Biochemist: The target is HypA, a bacterial hydrogenase maturation factor. Its sequence is: MHEASIVSGLMRILLDHAARHGVRRIASVTVKVGRLRSVEPRALIGCFEVFAEDTIAEGAELLVESVPIRGRCDDCGAEMEIAGFVFRCDRCQGGRITVTSGQELYIDSFEATDALS

The starting design is a 92-residue minibinder: QRVREEVREPLSKPNEELYRRLKSVFESWGNTVFKDDPRMQDILRSGERNARDNVDLPKEQLVALVDSLFEGEAGNPAAQRLKEELIRIILQ

Predicted complex (target, then binder):
């Protein structure tokens, strides 16, 4: 259900953008998904395949790129990659962490095959 | 002949209602219980910033951020009550 809602929005944005730019066929779509999101890549891909049927994106590959969780400590300024979901500073052990990456959920780009032919 | 088109558009919407509720709680406690507590003022400020930036994340990740914010306050009963209220709001 969560993935279907994401794909519904993805298709709307993708097809609107394609129409504005005269794109007739989409070969692939790249989305950026932060590890803080509860997104199952296989489920997202499966939903995309269904939603893309009978559109210019039919048969296109959905490329799901994972973005690691990174943070900066508000107390000591240390920057770190966070494995798992424990937000503690590696240097000072404080829990006041500003998340600087890992919350992404956006469509990055797509590849068109017949836009210029 | 493939042409790459950049899109760079978000696939999620900010949860403004959750942010408003969390912000209200931070402000209420900051203006009353923790008014003269500089350490808690710093914690509340960090918490509000995290809420502003992250309220569209899954609920369990928001809870993890709240847990982390209060990690050093296990011996502070008022801070623990605030923590519990924030978690309650997130899980509703």
């Amino acid at each position: 259900m969560h993935e279907a809602s994401i794909v519904s929005g993805l298709m709307r944005i993708l097809l609107d953008h394609a129409a504005r730019h005269g794109v007739r066929r989409i070969a692939s779509v790249t989305v950026k998904v932060g590890r803080l999101r509860s997104v199952e890549p296989r489920a997202l891909i499966g939903c995309f395949e269904v939603f893309a049927e009978d559109t210019i994106a039919e048969g296109a590959e959905l490329l799901v790129e994972s973005v690691p969780i990174r943070g900066r400590c508000d107390d000591c300024g240390a920057e770190m990659e966070i494995a798992g979901f424990v937000f503690r500073c590696d240097r000072c052990q404080g829990g006041r962490i500003t998340v600087t990456s890992g919350q992404e959920l956006y469509i990055d780009s797509f590849e068109a095959t017949d836009a210029l032919s | 002949q493939r042409v790459r088109e950049e899109v760079r558009e978000p696939l999620s919407k900010p949860n403004e209602e959750l942010y408003r509720r969390l912000k209200s709680v931070f402000e209420s406690w900051g203006n009353t219980v923790f008014k003269d507590d500089p350490r808690m003022q710093d914690i509340l400020r960090s918490g509000e910033r995290n809420a502003r930036d992250n309220v569209d994340l899954p609920k369990e990740q928001l809870v993890a951020l709240v847990d982390s914010l209060f990690e050093g306050e296990a011996g502070n009963p008022a801070a623990q009550r605030l923590k519990e209220e924030l978690i309650r709001i997130i899980l509703q």

Where does it sit on HypA?

Structural biologist: Its N-terminal segment pairs with the target strand from L105 to A112. Its helices and loops reach target L36 and R37, and a patch around F87, R88 and R96. All structures here are models, and the binding outcomes are predicted from them rather than measured. Each step modifies the running best and is compared with it.

Biochemist: What is your verdict on the binder replacements E5->Y and D56->Y: a help, a hindrance, or neither?

Structural biologist: A large predicted hindrance. Binder Y5 adds packing against target H21, V23 and A112, but Y56 gives up aspartate's salt bridge to target R37, and binder L57 and P58 lose that arginine too. Those losses may outweigh the gain.

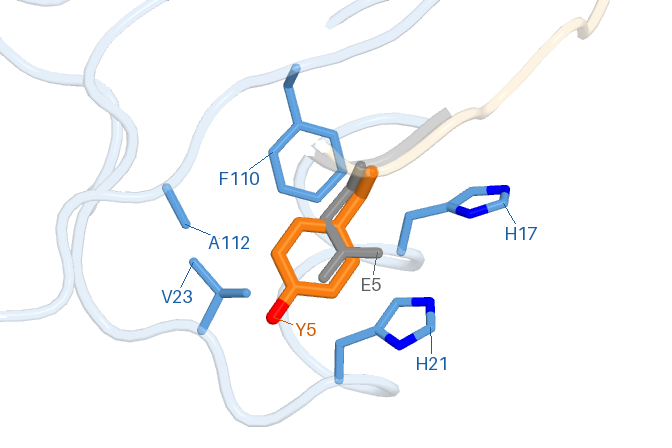
E5->Y, with the old side chain gray, the new one orange, and target H21, V23, F110 and A112 blue. Dashes in these pictures mark polar contacts in a single prediction; the text follows the consensus of the predictions, so the two can differ.

Biochemist: Is E5->P with V7->L an upgrade?

Structural biologist: No, more of a predicted sidegrade, so it isn't kept. Proline has no backbone NH, and binder position 5 loses its hydrogen bond to target F110. Binder L7 keeps none of valine's contacts. However, binder Q1 replaces V3 in pairing with target A112, suggesting that the strand compensates by sliding.

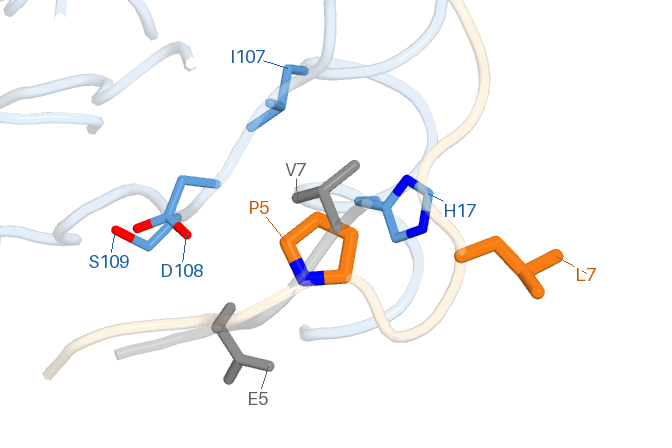
E5->P and V7->L near target H17, I107 and D108, with the old binder overlaid on the new pose.

Biochemist: Rate R2->K with D56->P.

Structural biologist: Very harmful, the predictions say. Binder R2 and D56 form salt bridges with target E111 and R37, respectively. Lysine keeps its position's charge, while proline removes one and restricts the backbone. The variant can't be placed reliably, so the cause is uncertain.

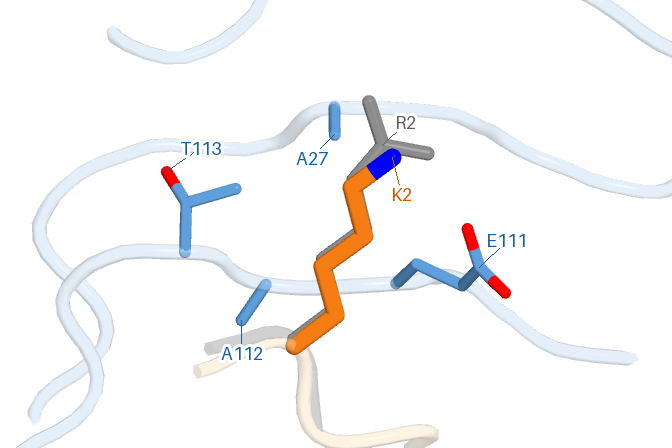
R2->K near target A27 and E111.

Biochemist: Do E9->W and N54->L help or hinder?

Structural biologist: They are predicted to hinder greatly. Binder E9 lies against target I13 and pairs with the I107 backbone, while binder N54 only grazes the target. Bulky tryptophan might disturb the pairing, but there is no dependable model of the new contacts.

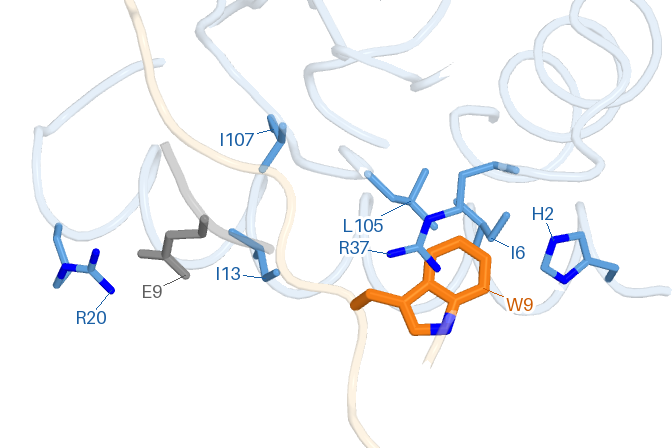
E9->W near target I13 and I107, with the variant overlaid on the earlier pose.

Biochemist: Is E60->K with Q61->L an upgrade?

Structural biologist: No, a steep predicted downgrade. Binder E60 has no lasting target contact, whereas Q61 rests against target L36 and F85. Leucine would seem to suit those hydrophobic neighbours, but the variant's placement is unresolved and the contacts don't explain the result.

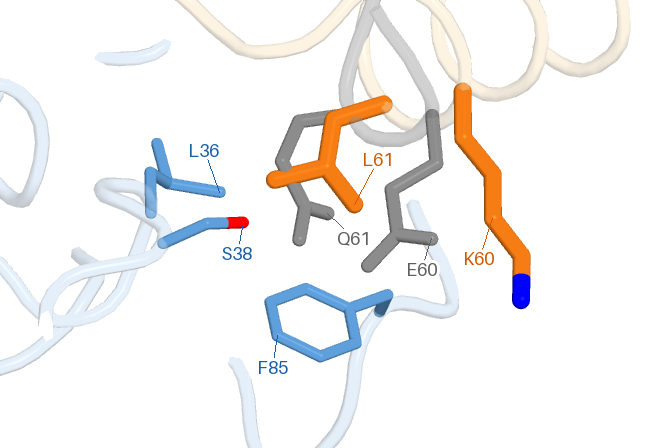
Q61->L and E60->K with target L36, S38 and F85.

Biochemist: How do you rate L11->F with L57->S?

Structural biologist: Most likely very harmful to predicted binding. Binder L11 nestles among target I6, L10, L105, Y106 and I107, and binder L57 meets target L36, R37 and Q103. Phenylalanine may crowd one site and serine underfill the other, though no trustworthy complex emerges to show it.

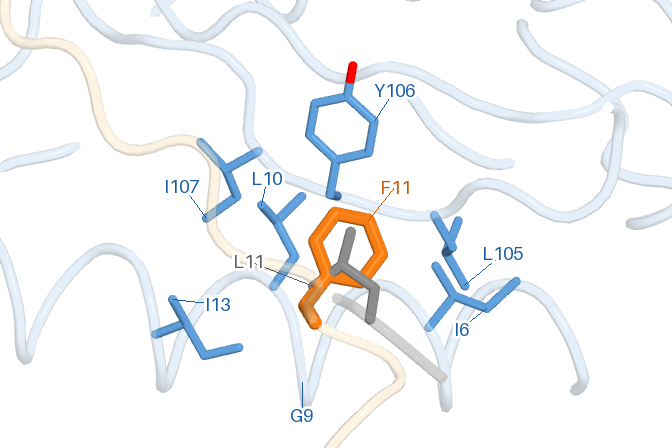
L11->F among target I6, L10, L105, Y106 and I107.

Biochemist: Your verdict on V7->A with S68->L?

Structural biologist: A major predicted hindrance, with the new arrangement unclear. Alanine offers less surface than binder V7 does to target H17, I107 and F110. Leucine lacks the hydroxyl of binder S68, which hydrogen-bonds to the target backbone at F87 and G95. Either could matter.

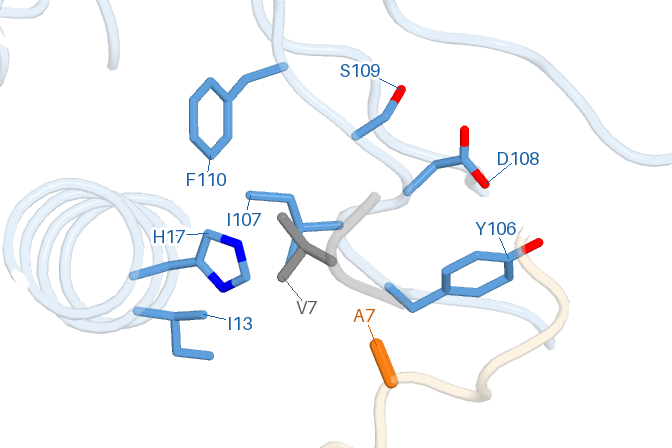
V7->A near target H17, I107 and F110, with the variant overlaid on the earlier pose.

Biochemist: Would V7->N with S68->T be an upgrade?

Structural biologist: No, a large computed downgrade, again without a reliable placement. Asparagine brings a polar group to valine's largely hydrophobic site. Threonine keeps a hydroxyl, but its branching may suit the binder helix less well.

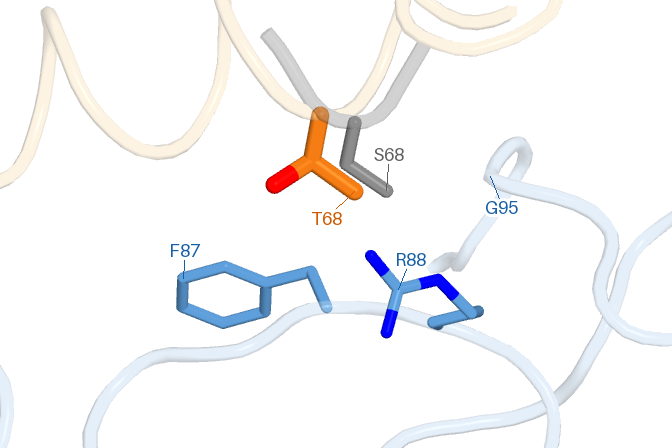
S68->T near target F87, R88 and G95.

Biochemist: Rate S12->I with Q61->P.

Structural biologist: Expected to be very harmful. Binder S12 only brushes target R37 and L105, while binder Q61 meets target L36 and F85 from a helix. Proline might distort that helix, but the model is too uncertain to tell.

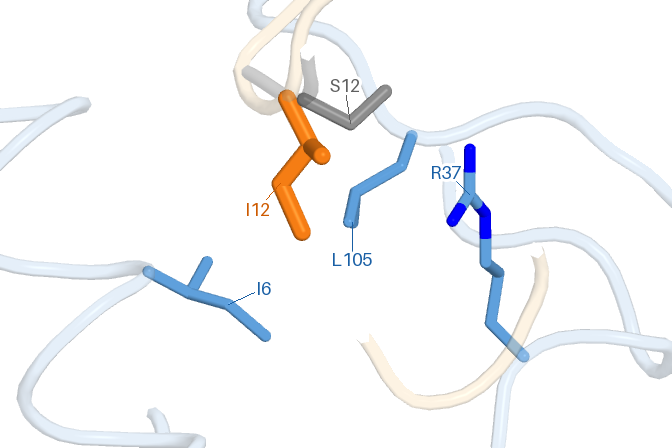
S12->I near target I6, R37 and L105.

Biochemist: Are R2->V and P58->L a help, a hindrance, or neither?

Structural biologist: A severe predicted hindrance. Valine can't reproduce binder R2's salt bridge to target E111, and leucine may loosen the loop where binder P58 touches target R37. Both are inferences, since the variant finds no convincing position.

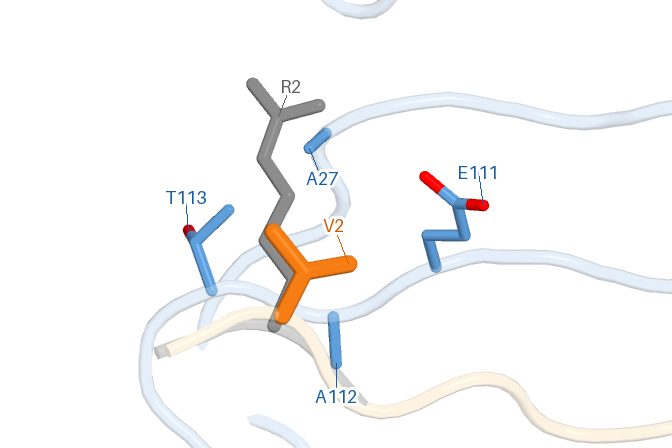
R2->V near target A27 and E111.

Biochemist: Is N50->Q with E71->Y an upgrade?

Structural biologist: Yes, a predicted upgrade, and it becomes the running best. Binder Q50 keeps the hydrogen bond to the target I97 backbone. Binder Y71 trades a salt bridge with target R88 for a hydrogen bond and still lies against it, while binder L11 loses touch with target I6. Aromatic rings pack well against arginine, which may help, but either replacement could be responsible.

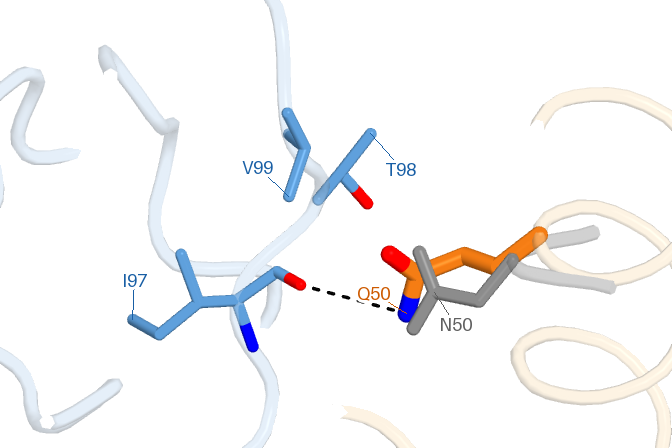
N50->Q near target I97, T98 and V99.

Biochemist: How does P58->I with A64->G rate?

Structural biologist: Very harmful in the predictions, with no clear binding arrangement. Binder P58 contacts target R37, and binder A64 contacts target F87. Losing the proline ring and putting glycine in a helix could make both regions too flexible.

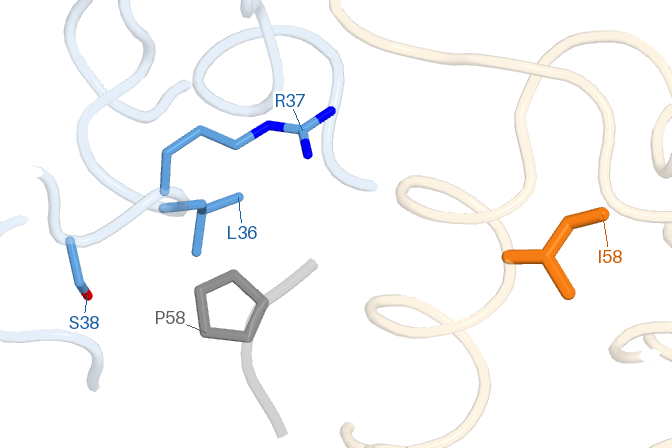
P58->I near target L36, R37 and S38, with the variant overlaid on the earlier pose.

Biochemist: What's the verdict on Q1->Y with Y71->E?

Structural biologist: A large predicted hindrance. Binder position 1, previously peripheral, now packs against target H21, V23, F110 and A112 and pairs with F110, implying a shifted strand. The restored binder E71 doesn't recover its salt bridge to target R88. Either the shift or the loss of R88 could be costly.

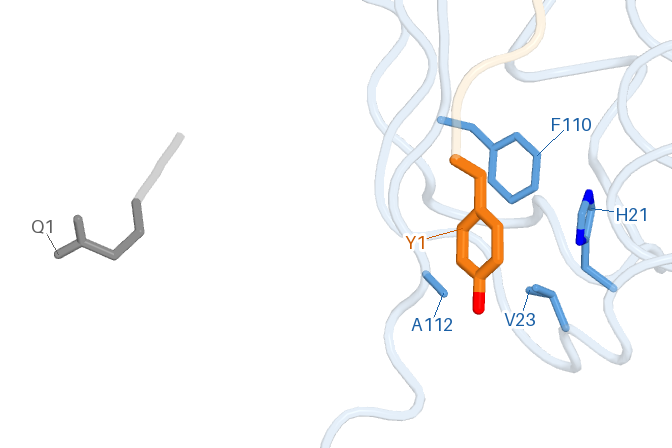
Q1->Y near target H21, V23, F110 and A112, with the old binder overlaid on the new pose.

Biochemist: Is R4->T with E5->H an upgrade?

Structural biologist: No, a computed sidegrade, so the running best stands. Binder T4 loses arginine's salt bridge to target D108 and hydrogen bond to S109. Binder H5 gains a hydrogen bond to target H17 and packing with H17, H21 and V23. The effects may cancel.

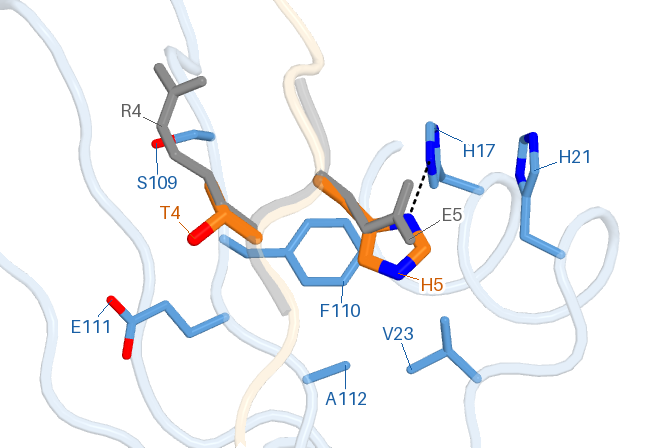
E5->H and R4->T near target H17, H21, S109 and F110.

Biochemist: Rate Q1->L with S68->F.

Structural biologist: Very harmful, as modelled. Binder position 1 stays peripheral. Binder F68 lies against target V86 and F87 but lacks serine's hydrogen bonds to the target backbone, and binder R39 approaches target R96, another positive charge. Lost polar contacts and repulsion may both contribute.

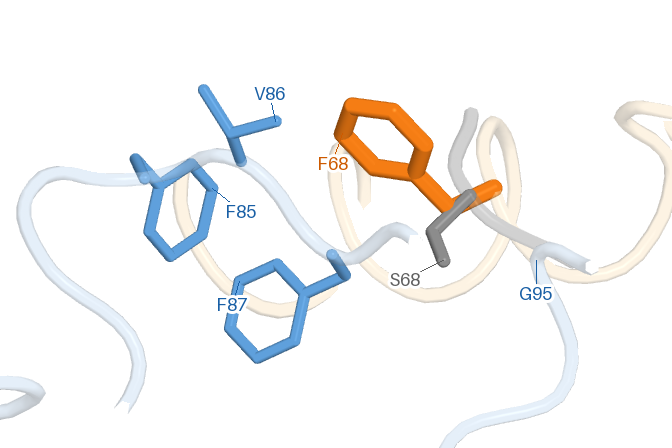
S68->F near target V86, F87 and G95.

Biochemist: Do E5->I and I43->V help, hinder, or neither?

Structural biologist: They help predicted binding, and both are carried forward. Binder I5 keeps its pairing with target F110 and adds packing against H21, while binder position 43 skims target R96 before and after. Binder E9 gains a hydrogen bond to target H17 and binder L11 regains target I6, although binder S68 loses its bond to target F87. Isoleucine plausibly suits both the strand and its aromatic neighbours, but its effect isn't isolated.

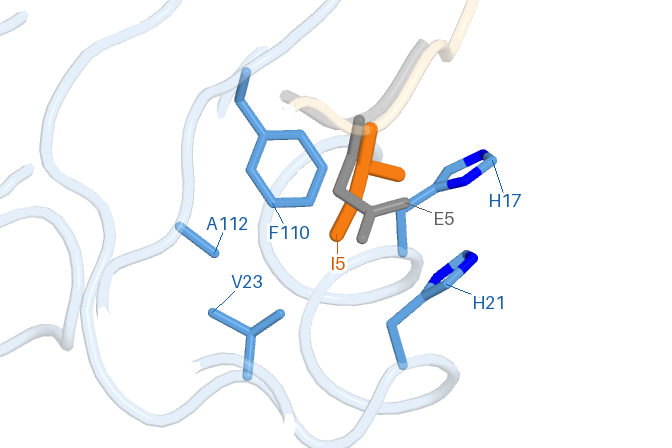
E5->I near target H17, H21 and F110.

Biochemist: Is I5->N with L57->Y an upgrade?

Structural biologist: No, a sharp predicted downgrade. Binder N5 still pairs with target F110 but loses H21, and binder Y57 keeps target L36 and Q103 but loses R37. Binder E9 also parts from target H17. Poorer packing at either site could explain it.

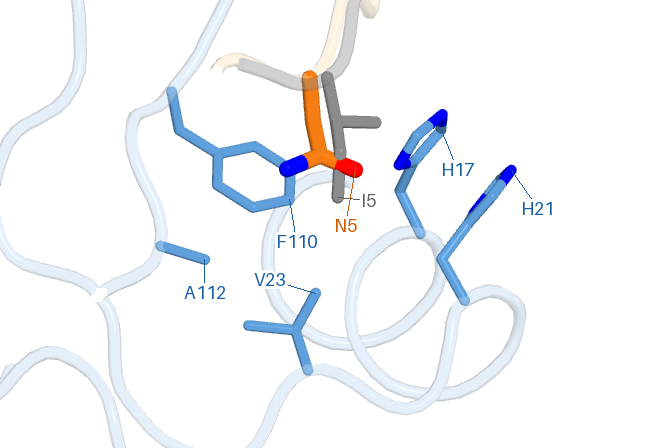
I5->N near target H17, H21 and F110.

Biochemist: Your rating for V7->N with L57->H?

Structural biologist: Predicted to be very harmful. Binder H57 retains leucine's partners, but N7 disengages, and binder Q1 takes over target A112 from binder V3. A similar slip is tolerated with E5->P and V7->L, so these contacts don't fully explain the drop.

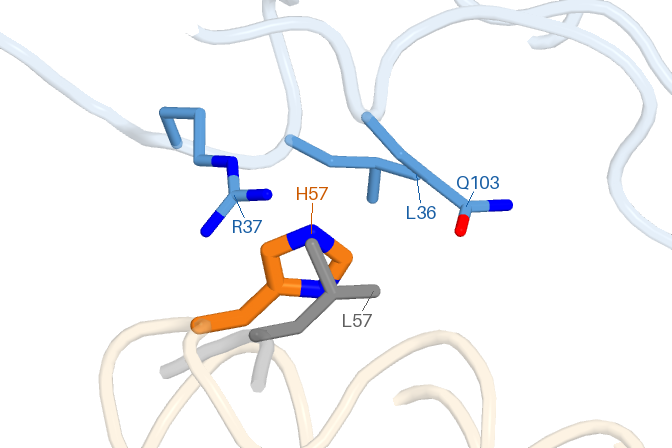
L57->H near target L36, R37 and Q103.

Biochemist: And your verdict on R20->K with G72->K?

Structural biologist: A predicted help, giving a new running best. Binder position 20 makes no lasting target contact either way. Where glycine had none, binder K72 hydrogen-bonds to the target C92 backbone and lies along Q93 and G94. Binder R39 gains a salt bridge to target D75 despite nearing R96, while binder S68 and Y71 lose packing with target G95. Lysine's reach at position 72 is a plausible cause, though it isn't tested alone.

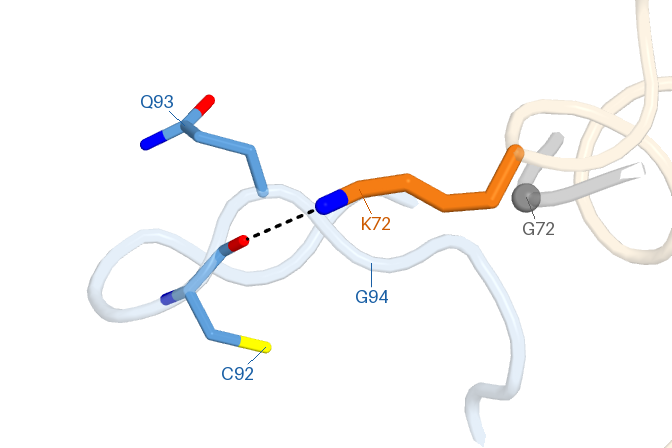
G72->K near target C92, Q93 and G94.

Biochemist: Which design is best overall?

Structural biologist: The one carrying E5->I, R20->K, I43->V, N50->Q, E71->Y and G72->K. It is predicted to be far better than the start, with a confidently modelled interface: QRVRIEVREPLSKPNEELYKRLKSVFESWGNTVFKDDPRMQDVLRSGERQARDNVDLPKEQLVALVDSLFYKEAGNPAAQRLKEELIRIILQ

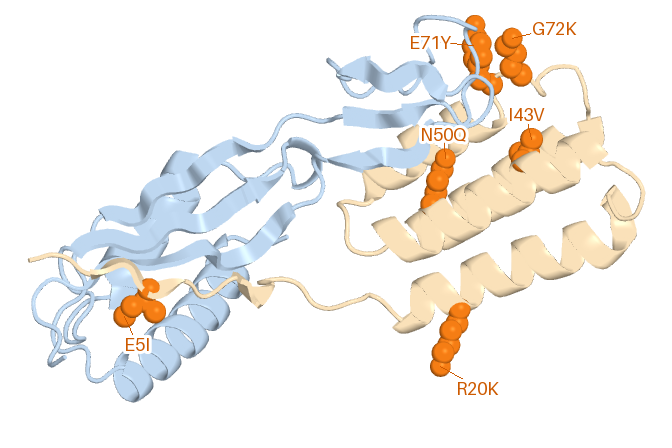
The whole final complex, with the target pale blue, the binder pale orange, and side chains that differ from the start as orange spheres.

Biochemist: So what does HypA want from a binder?

Structural biologist: The predictions favor an extended segment paired with target L105 to A112. Hydrophobic binder I5, V7 and L11 supply packing, binder E9 bonds to target H17, and binder R2, R4 and R8 complement target E111 and D108. Around target L36, R37 and F85, the favored binder has acidic D56, nonpolar L57 and P58, and polar Q61.

Target F87 is met by binder A64, L65 and the small hydroxyl-bearing S68. Nearby, the models favor hydrogen-bonding binder S46 and Q50, positive R49 facing target D74, binder Y71 against target R88, and binder K72 reaching the target C92 backbone.

They disfavor designs that remove the charge at binder position 56, replace L11, L57 or P58, enlarge S68, or put proline or glycine into the helix at 61 or 64. Added bulk is no guarantee of improvement, even when it adds contacts. Because every step pairs two replacements, each single-position preference remains an inference.